The target is a Fur family transcriptional regulator from Thermodesulfobacteriota. The binding site combines a helical surface, where charged side chains surround a tyrosine, with neighboring strands and the loop between them.

The target sequence is: MSQTRMTKQRMVILEELRKVDTHPTADEIYAMVRSRIPRISLGTVYRNLDLLAESGEILRLEAAGTQKRFDGNTMHHQHVRCIRCGRVGDVMHPLDVPQPERAAAKGFTILTARVEFEGICDHCTAHS

The starting design is a 79-residue minibinder: SVFDLLYEVIELIKEAAEFAIEHGDEDLAKKVERYTKKLEDFIKDYKSLSDEDKEDSKTFLARNIDDLRSFLDIVKRNQ

Co-folded model of the target and the binder:
Amino acid sequence: MSQTRMTKQRMVILEELRKVDTHPTADEIYAMVRSRIPRISLGTVYRNLDLLAESGEILRLEAAGTQKRFDGNTMHHQHVRCIRCGRVGDVMHPLDVPQPERAAAKGFTILTARVEFEGICDHCTAHS
Amino acid sequence: SVFDLLYEVIELIKEAAEFAIEHGDEDLAKKVERYTKKLEDFIKDYKSLSDEDKEDSKTFLARNIDDLRSFLDIVKRNQ
């Protein structure tokens, strides 16, 4: 299996993603990166985000019914998702899950657990 | 191929548009408009892409297929 090289395009994508805490979509990252690489294509951005996520250098945040979002901070932390627009934020005071490996599920060895929050962002609250 | 993926994106957008019209779903209609614009821009630029960028287009199309299928599944279940 050939090694994945860190290209200039991939480095710029990673750098721009790590500068923000807005958890952008691939399309938003494309807009961010174009200021530094004006001729970058959407396909290149999508492919490099896949490569960075597969290597563990960024997180791909799964979202039902909305576009995937990306987080340049790979440290373990908790997120909140807006149920109206899909926007994702970082939780400032995360909850502990004491002894998550004590939980039981048929056919599974439980290794860890996390807390995910759902809410309504300030933008969607202002329009309710 | 790129063209097979493109066809699938177009069909998903058409399905979403028909559903939005049928049920008066304005939020889905806005998503349809956004995806339509994104696809139009892609088609306009495709001929001028390098061979490498044309190959990378498959990732863009595949991710949009996944996103659109997820959107439709959720919306249809919440009908």

Binder helix 3 provides most of the interface, running from target S41, across Y46 and R47, to the loop spanning A63 to K68. Helix 2 adds a salt bridge from binder K38 to target D27. All structures and binding effects described here are inferred by computation, not measured. Each trial modifies the current lead, which at first is the starting design.

Trial 1 makes D67E in helix 3, and predicted affinity is essentially unchanged. Both side chains rest against target Q67, but glutamate trades aspartate's salt bridge with target K68 for a hydrogen bond to that residue's backbone. The exchange appears roughly even, and D67 stays.

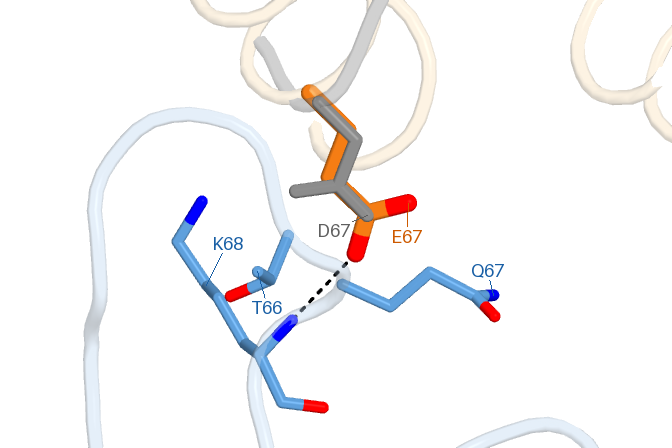
D67E beside target T66, Q67 and K68, with the old side chain in gray, the new one in orange and target residues in blue. In every panel, a dashed line is a polar contact in that particular model; the discussion ignores those that don't recur across predictions.

Trial 2 tests F60L, midway along helix 3, and predicted binding is weaker. Phenylalanine lies against target L42 and Y46, whereas the leucine variant cannot be placed reliably on the target. Leucine is also hydrophobic, so this patch probably favors the broader, flatter surface of a ring.

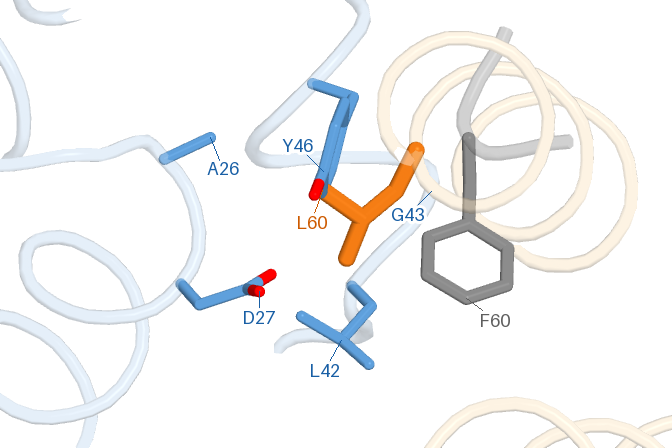
F60L, overlaid on the earlier design's pose, near target L42, G43 and Y46.

With D56E in trial 3, predicted affinity falls. Early in helix 3, D56 fits against target G43, T44 and R47, hydrogen bonding to T44 and forming a salt bridge with R47. The variant's binding geometry is uncertain. Since glutamate keeps the charge and adds a methylene group, side-chain length seems to matter.

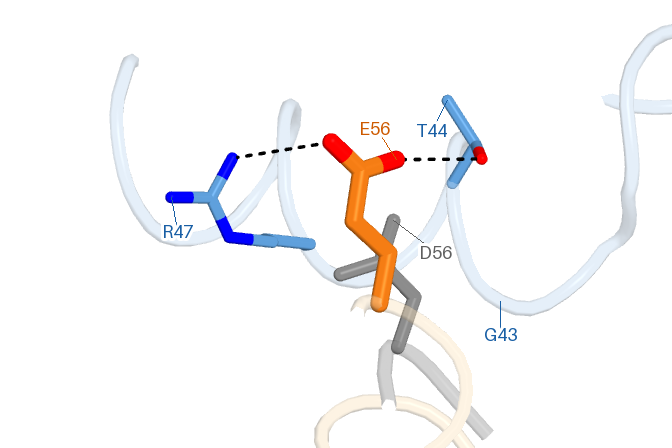
D56E beside target G43, T44 and R47.

Trial 4 puts D56Q at the same position and ranks lower than the current lead. Glutamine can hydrogen bond, but it is longer than aspartate and has no charge to pair with target R47. No dependable model of the complex emerges, though the result fits a preference for a short acid.

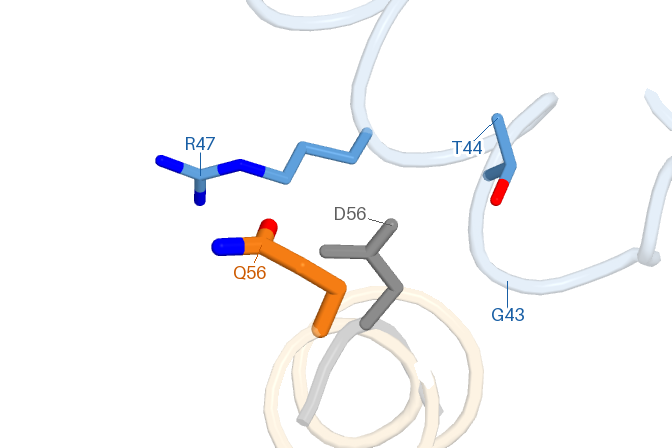
D56Q, superimposed on the earlier pose, with target G43, T44 and R47.

In trial 5, T59V in helix 3 decreases predicted affinity. Threonine sits against target Y46 and R47, and the valine variant has no clear placement. The side chains are similar in shape, which suggests that the hydroxyl suits this partly polar surface, although no hydrogen bond to the target explains the preference.

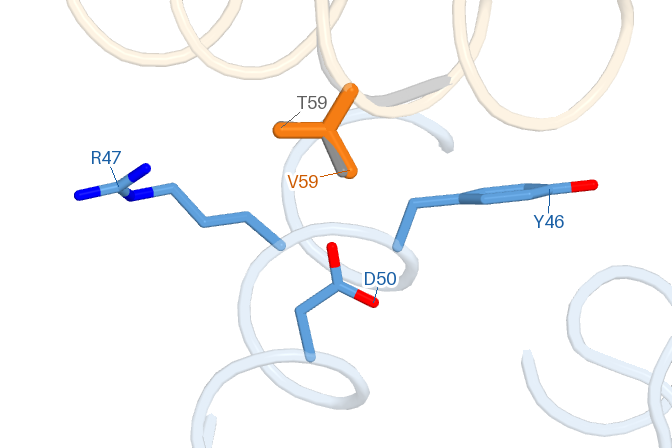
T59V, laid onto the earlier pose, near target Y46, R47 and D50.

Trial 6 combines F71L and I74Y near the end of helix 3, and predicted affinity rises sharply. L71 only grazes target G65, against which F71 was packed, while Y74 takes over isoleucine's contact with target A64 and G65. Such small residues leave the loop backbone accessible, and a tyrosine ring may cover it well. Neither mutation is tested alone, so the gain belongs to the pair, and both enter the current lead.

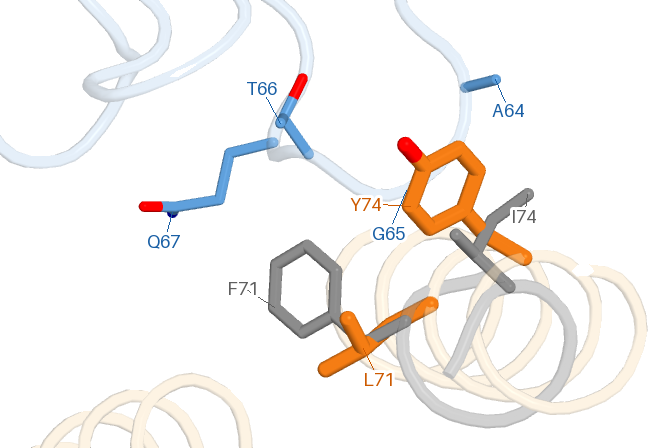
F71L and I74Y along target A64, G65, T66 and Q67.

Trial 7 introduces R34F in helix 2, and the design ranks higher. Arginine has no consistent contact with the target, whereas phenylalanine settles against target Q67. The ring plausibly extends the interface by covering part of the glutamine side chain, giving helix 2 a hold on the loop. F34 is carried forward with L71 and Y74.

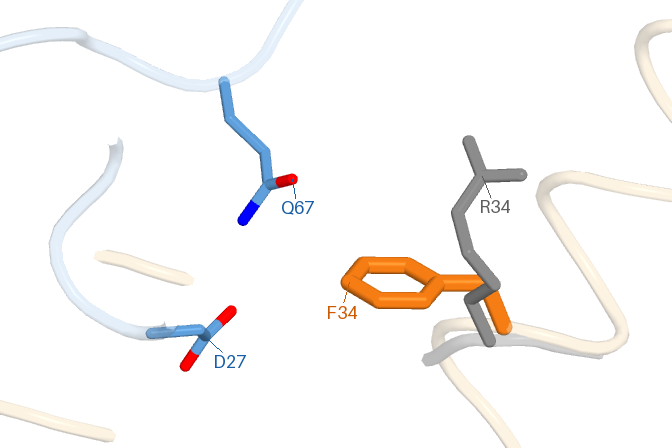
R34F with target D27 and Q67.

Trial 8 pairs Y35S in helix 2 with D56E in helix 3, and predicted binding is much weaker. In the current lead, Y35 just brushes target Q67 and D56 bonds to target T44 and R47; the variant's contacts cannot be assigned with confidence. D56E was already unfavorable alone, and losing the tyrosine ring may add to the cost.

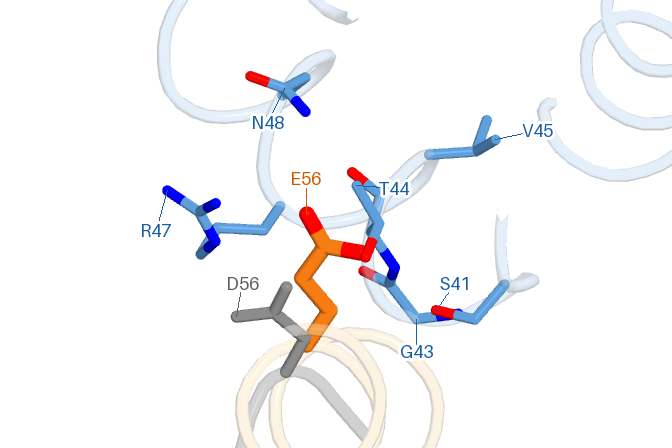
D56E, overlaid on the earlier pose, near target G43, T44, R47 and N48.

In trial 9, S57N and D66W, both in helix 3, lower predicted affinity steeply. S57 and D66 make only marginal contact with target G43 and K68, respectively, and the variant yields no trustworthy complex, so the contacts explain little. A bulky tryptophan may fit poorly at this charged edge, but its effect cannot be separated from that of S57N.

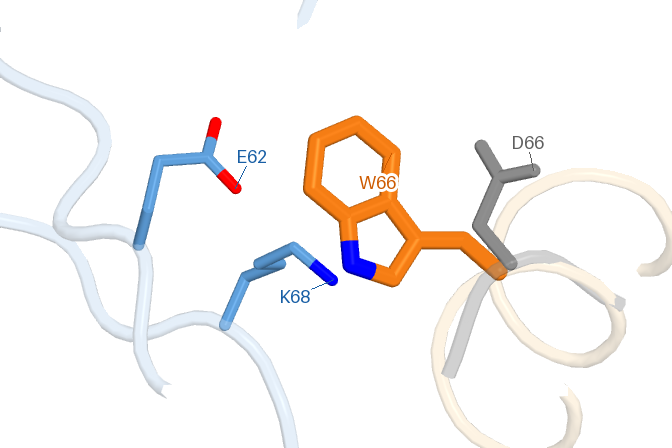
D66W, superimposed on the earlier pose, beside target E62 and K68.

Trial 10 makes D53T near the start of helix 3, and predicted affinity decreases. Aspartate hydrogen bonds to target S41 and T44, which threonine scarcely reaches. A carboxylate is a good acceptor for such hydroxyl-bearing residues, and a new hydrogen bond from binder K38 to target Y46 apparently does not make up for its loss.

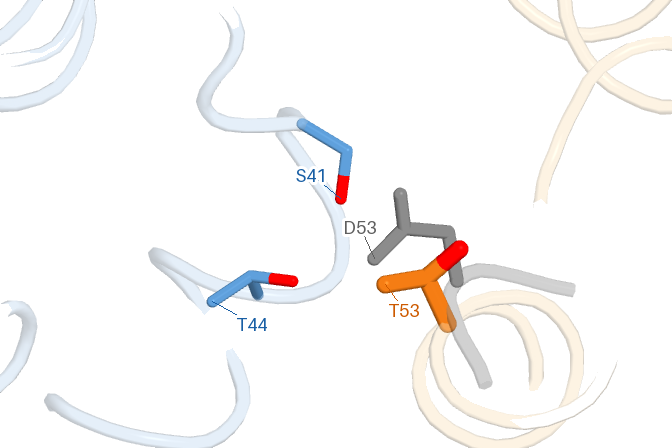
D53T beside target S41 and T44.

Trial 11 tests K38R in helix 2, and the design ranks far lower. Arginine preserves the packing and salt bridge with target D27 and adds a hydrogen bond to target Y46. Elsewhere, binder K31 replaces binder S70 as hydrogen-bond partner to the backbone of target G65. These contacts do not explain so large a drop, but they caution against treating lysine and arginine as interchangeable.

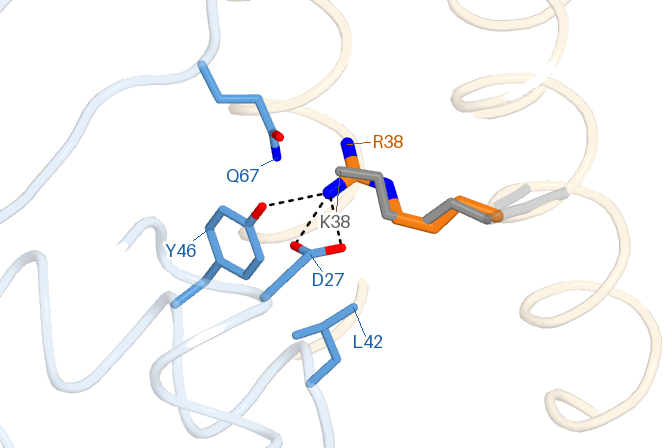
K38R among target D27, L42, Y46 and Q67.

With Y35Q in trial 12, predicted affinity falls sharply. The tyrosine touches target Q67 only lightly, yet without it the binder has no convincing position on the target. Its value may be indirect, perhaps in supporting the arrangement of the binder's helices.

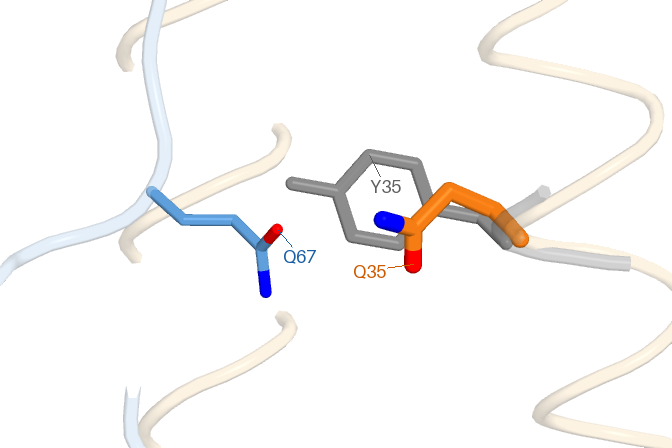
Y35Q, laid onto the earlier pose, near target Q67.

Trial 13 makes R63Y in the middle of helix 3, and predicted affinity increases greatly. Arginine contacts target Y46 and forms a salt bridge with target D50, but it also brings positive charge close to target R60. Tyrosine nestles among target Y46, D50, R60 and K68 and hydrogen bonds to D50 and R60. The likely advantage is a neutral ring that fills the site without repulsion, tipped by a hydroxyl that can both donate and accept.

Neighboring contacts shift too. Binder K38 gains a hydrogen bond to target Y46, binder T59 reaches target D50, and binder D66 forms a salt bridge with target K68, while binder D56 loses its salt bridge with target R47. Y63 joins the current lead.

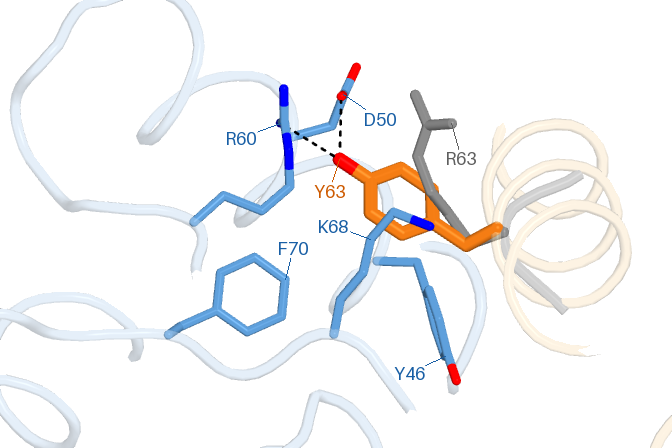
R63Y among target Y46, D50, R60, K68 and F70.

Trial 14 combines N64A and D66Y in helix 3, and predicted binding is far weaker. Alanine gives up asparagine's faint contact with target Y46, and Y66 leans on target K68 where aspartate formed a salt bridge. Losing that charge pair is a plausible cost, although N64A may also contribute.

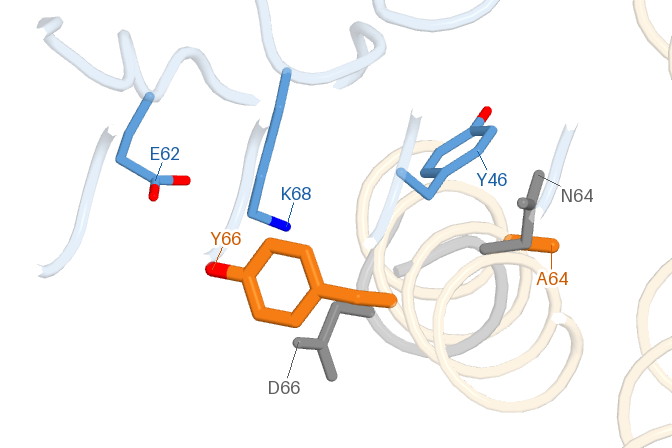
N64A and D66Y with target Y46, E62 and K68.

Trial 15, with N64V and L71Q in helix 3, ranks much lower. V64 has no steady target contact, while Q71 engages target G65 more fully than leucine does. Polar contacts appear elsewhere, including the salt bridge from binder D56 to target R47, but binder F34 leaves target Q67, binder T59 leaves target D50, and binder K38 loses its hydrogen bond to target Y46. This suggests a less favorable seating of the binder, attributable to neither mutation alone.

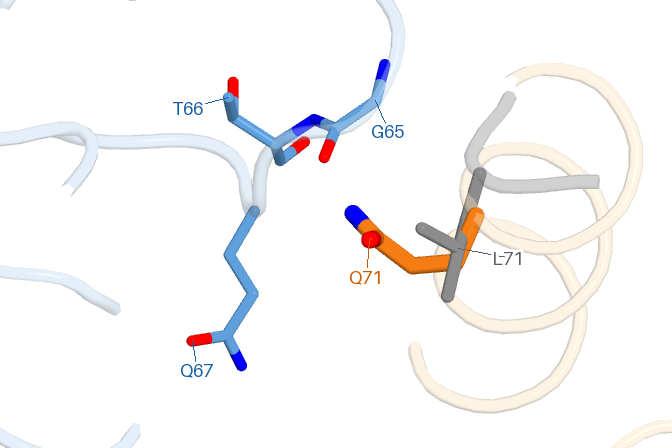
L71Q beside target G65, T66 and Q67.

In trial 16, D56R reverses a charge, and predicted affinity falls. Like aspartate, arginine lies against target G43, T44 and R47 and hydrogen bonds to T44. Elsewhere, binder D53 gains a hydrogen bond to target S41, and binder K38 loses its bond to target Y46. The local contacts offer no clear cause, but a long cation beside target R47 is probably a poorer match than a short acid.

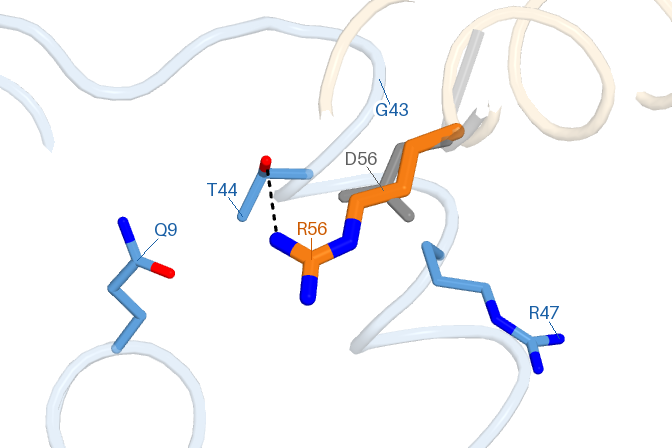
D56R with target Q9, G43, T44 and R47.

Trial 17 joins F34L in helix 2 with D67P in helix 3, and predicted affinity decreases greatly. In the current lead, F34 and D67 both contact target Q67, and D67 holds target K68 through a salt bridge and a backbone hydrogen bond. The variant cannot be positioned reliably. Proline lacks the amide hydrogen needed within a helix and may distort it, while leucine may cover Q67 less well.

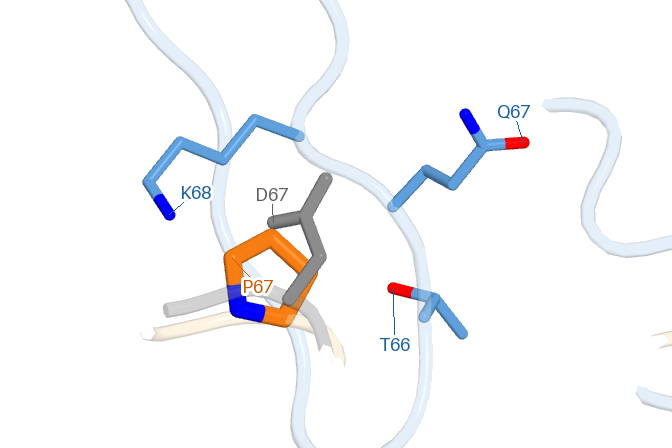
D67P, overlaid on the earlier pose, near target T66, Q67 and K68.

Trial 18 makes Y35T and Y63I, and predicted binding is much weaker. I63 touches only target Y46, giving up tyrosine's wider packing and its hydrogen bonds to target D50 and R60. T35 has no steady target contact, and binder F34 moves from target Q67 to D27. Earlier single mutations favor tyrosine at both positions, so either replacement could be costly.

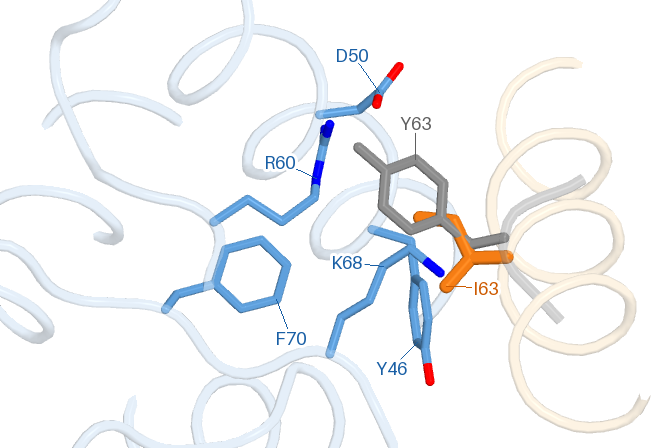
Y63I among target Y46, D50, R60, K68 and F70.

Trial 19 tests D53H with D56Y, and the design ranks far lower. H53 only skims target R5, S41 and T44, while Y56 rests against target M6, T44 and R47. Neither keeps its predecessor's hydrogen bond to T44, suggesting that ring packing is a poor substitute for short acceptors at this polar end of the site.

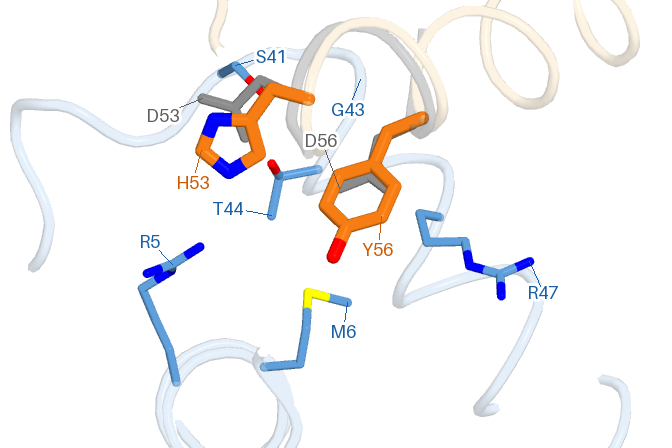
D53H and D56Y near target R5, M6, S41, T44 and R47.

The best design overall is the lead from trial 13, carrying R34F, R63Y, F71L and I74Y. It ranks far higher than the start, and its interface is predicted with confidence.

Its sequence is: SVFDLLYEVIELIKEAAEFAIEHGDEDLAKKVEFYTKKLEDFIKDYKSLSDEDKEDSKTFLAYNIDDLRSLLDYVKRNQ

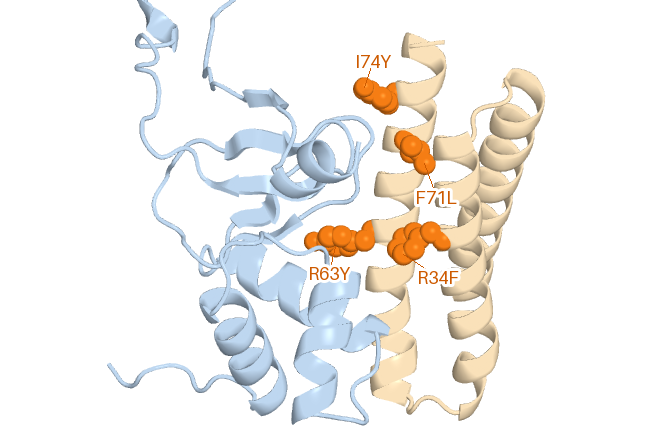
The final complex, with the target in pale blue, the binder in pale orange and side chains that differ from the start as orange spheres.

Against this target, the predictions favor a helix with an aromatic center. Binder F60 covers target L42 and Y46, with T59 alongside, and binder Y63 supplies a neutral ring that hydrogen bonds to target D50 and R60. Near target S41, T44 and R47, aspartate is preferred at binder positions 53 and 56, and lysine is preferred to arginine at binder position 38, opposite target D27.

Along the target loop, the favored arrangement places acids at binder positions 66 and 67 beside target K68, with glutamate tolerated at 67 in the starting design. Binder F34 covers target Q67, binder S70 bonds to the backbone of target G65, and binder Y74, introduced together with L71, lies over target A64 and G65. The predictions argue against longer side chains at binder position 56, leucine at 60, valine at 59 and positive charge at 63, and proline within helix 3 is a likely hazard. They also favor keeping binder Y35, even though it hardly contacts the target.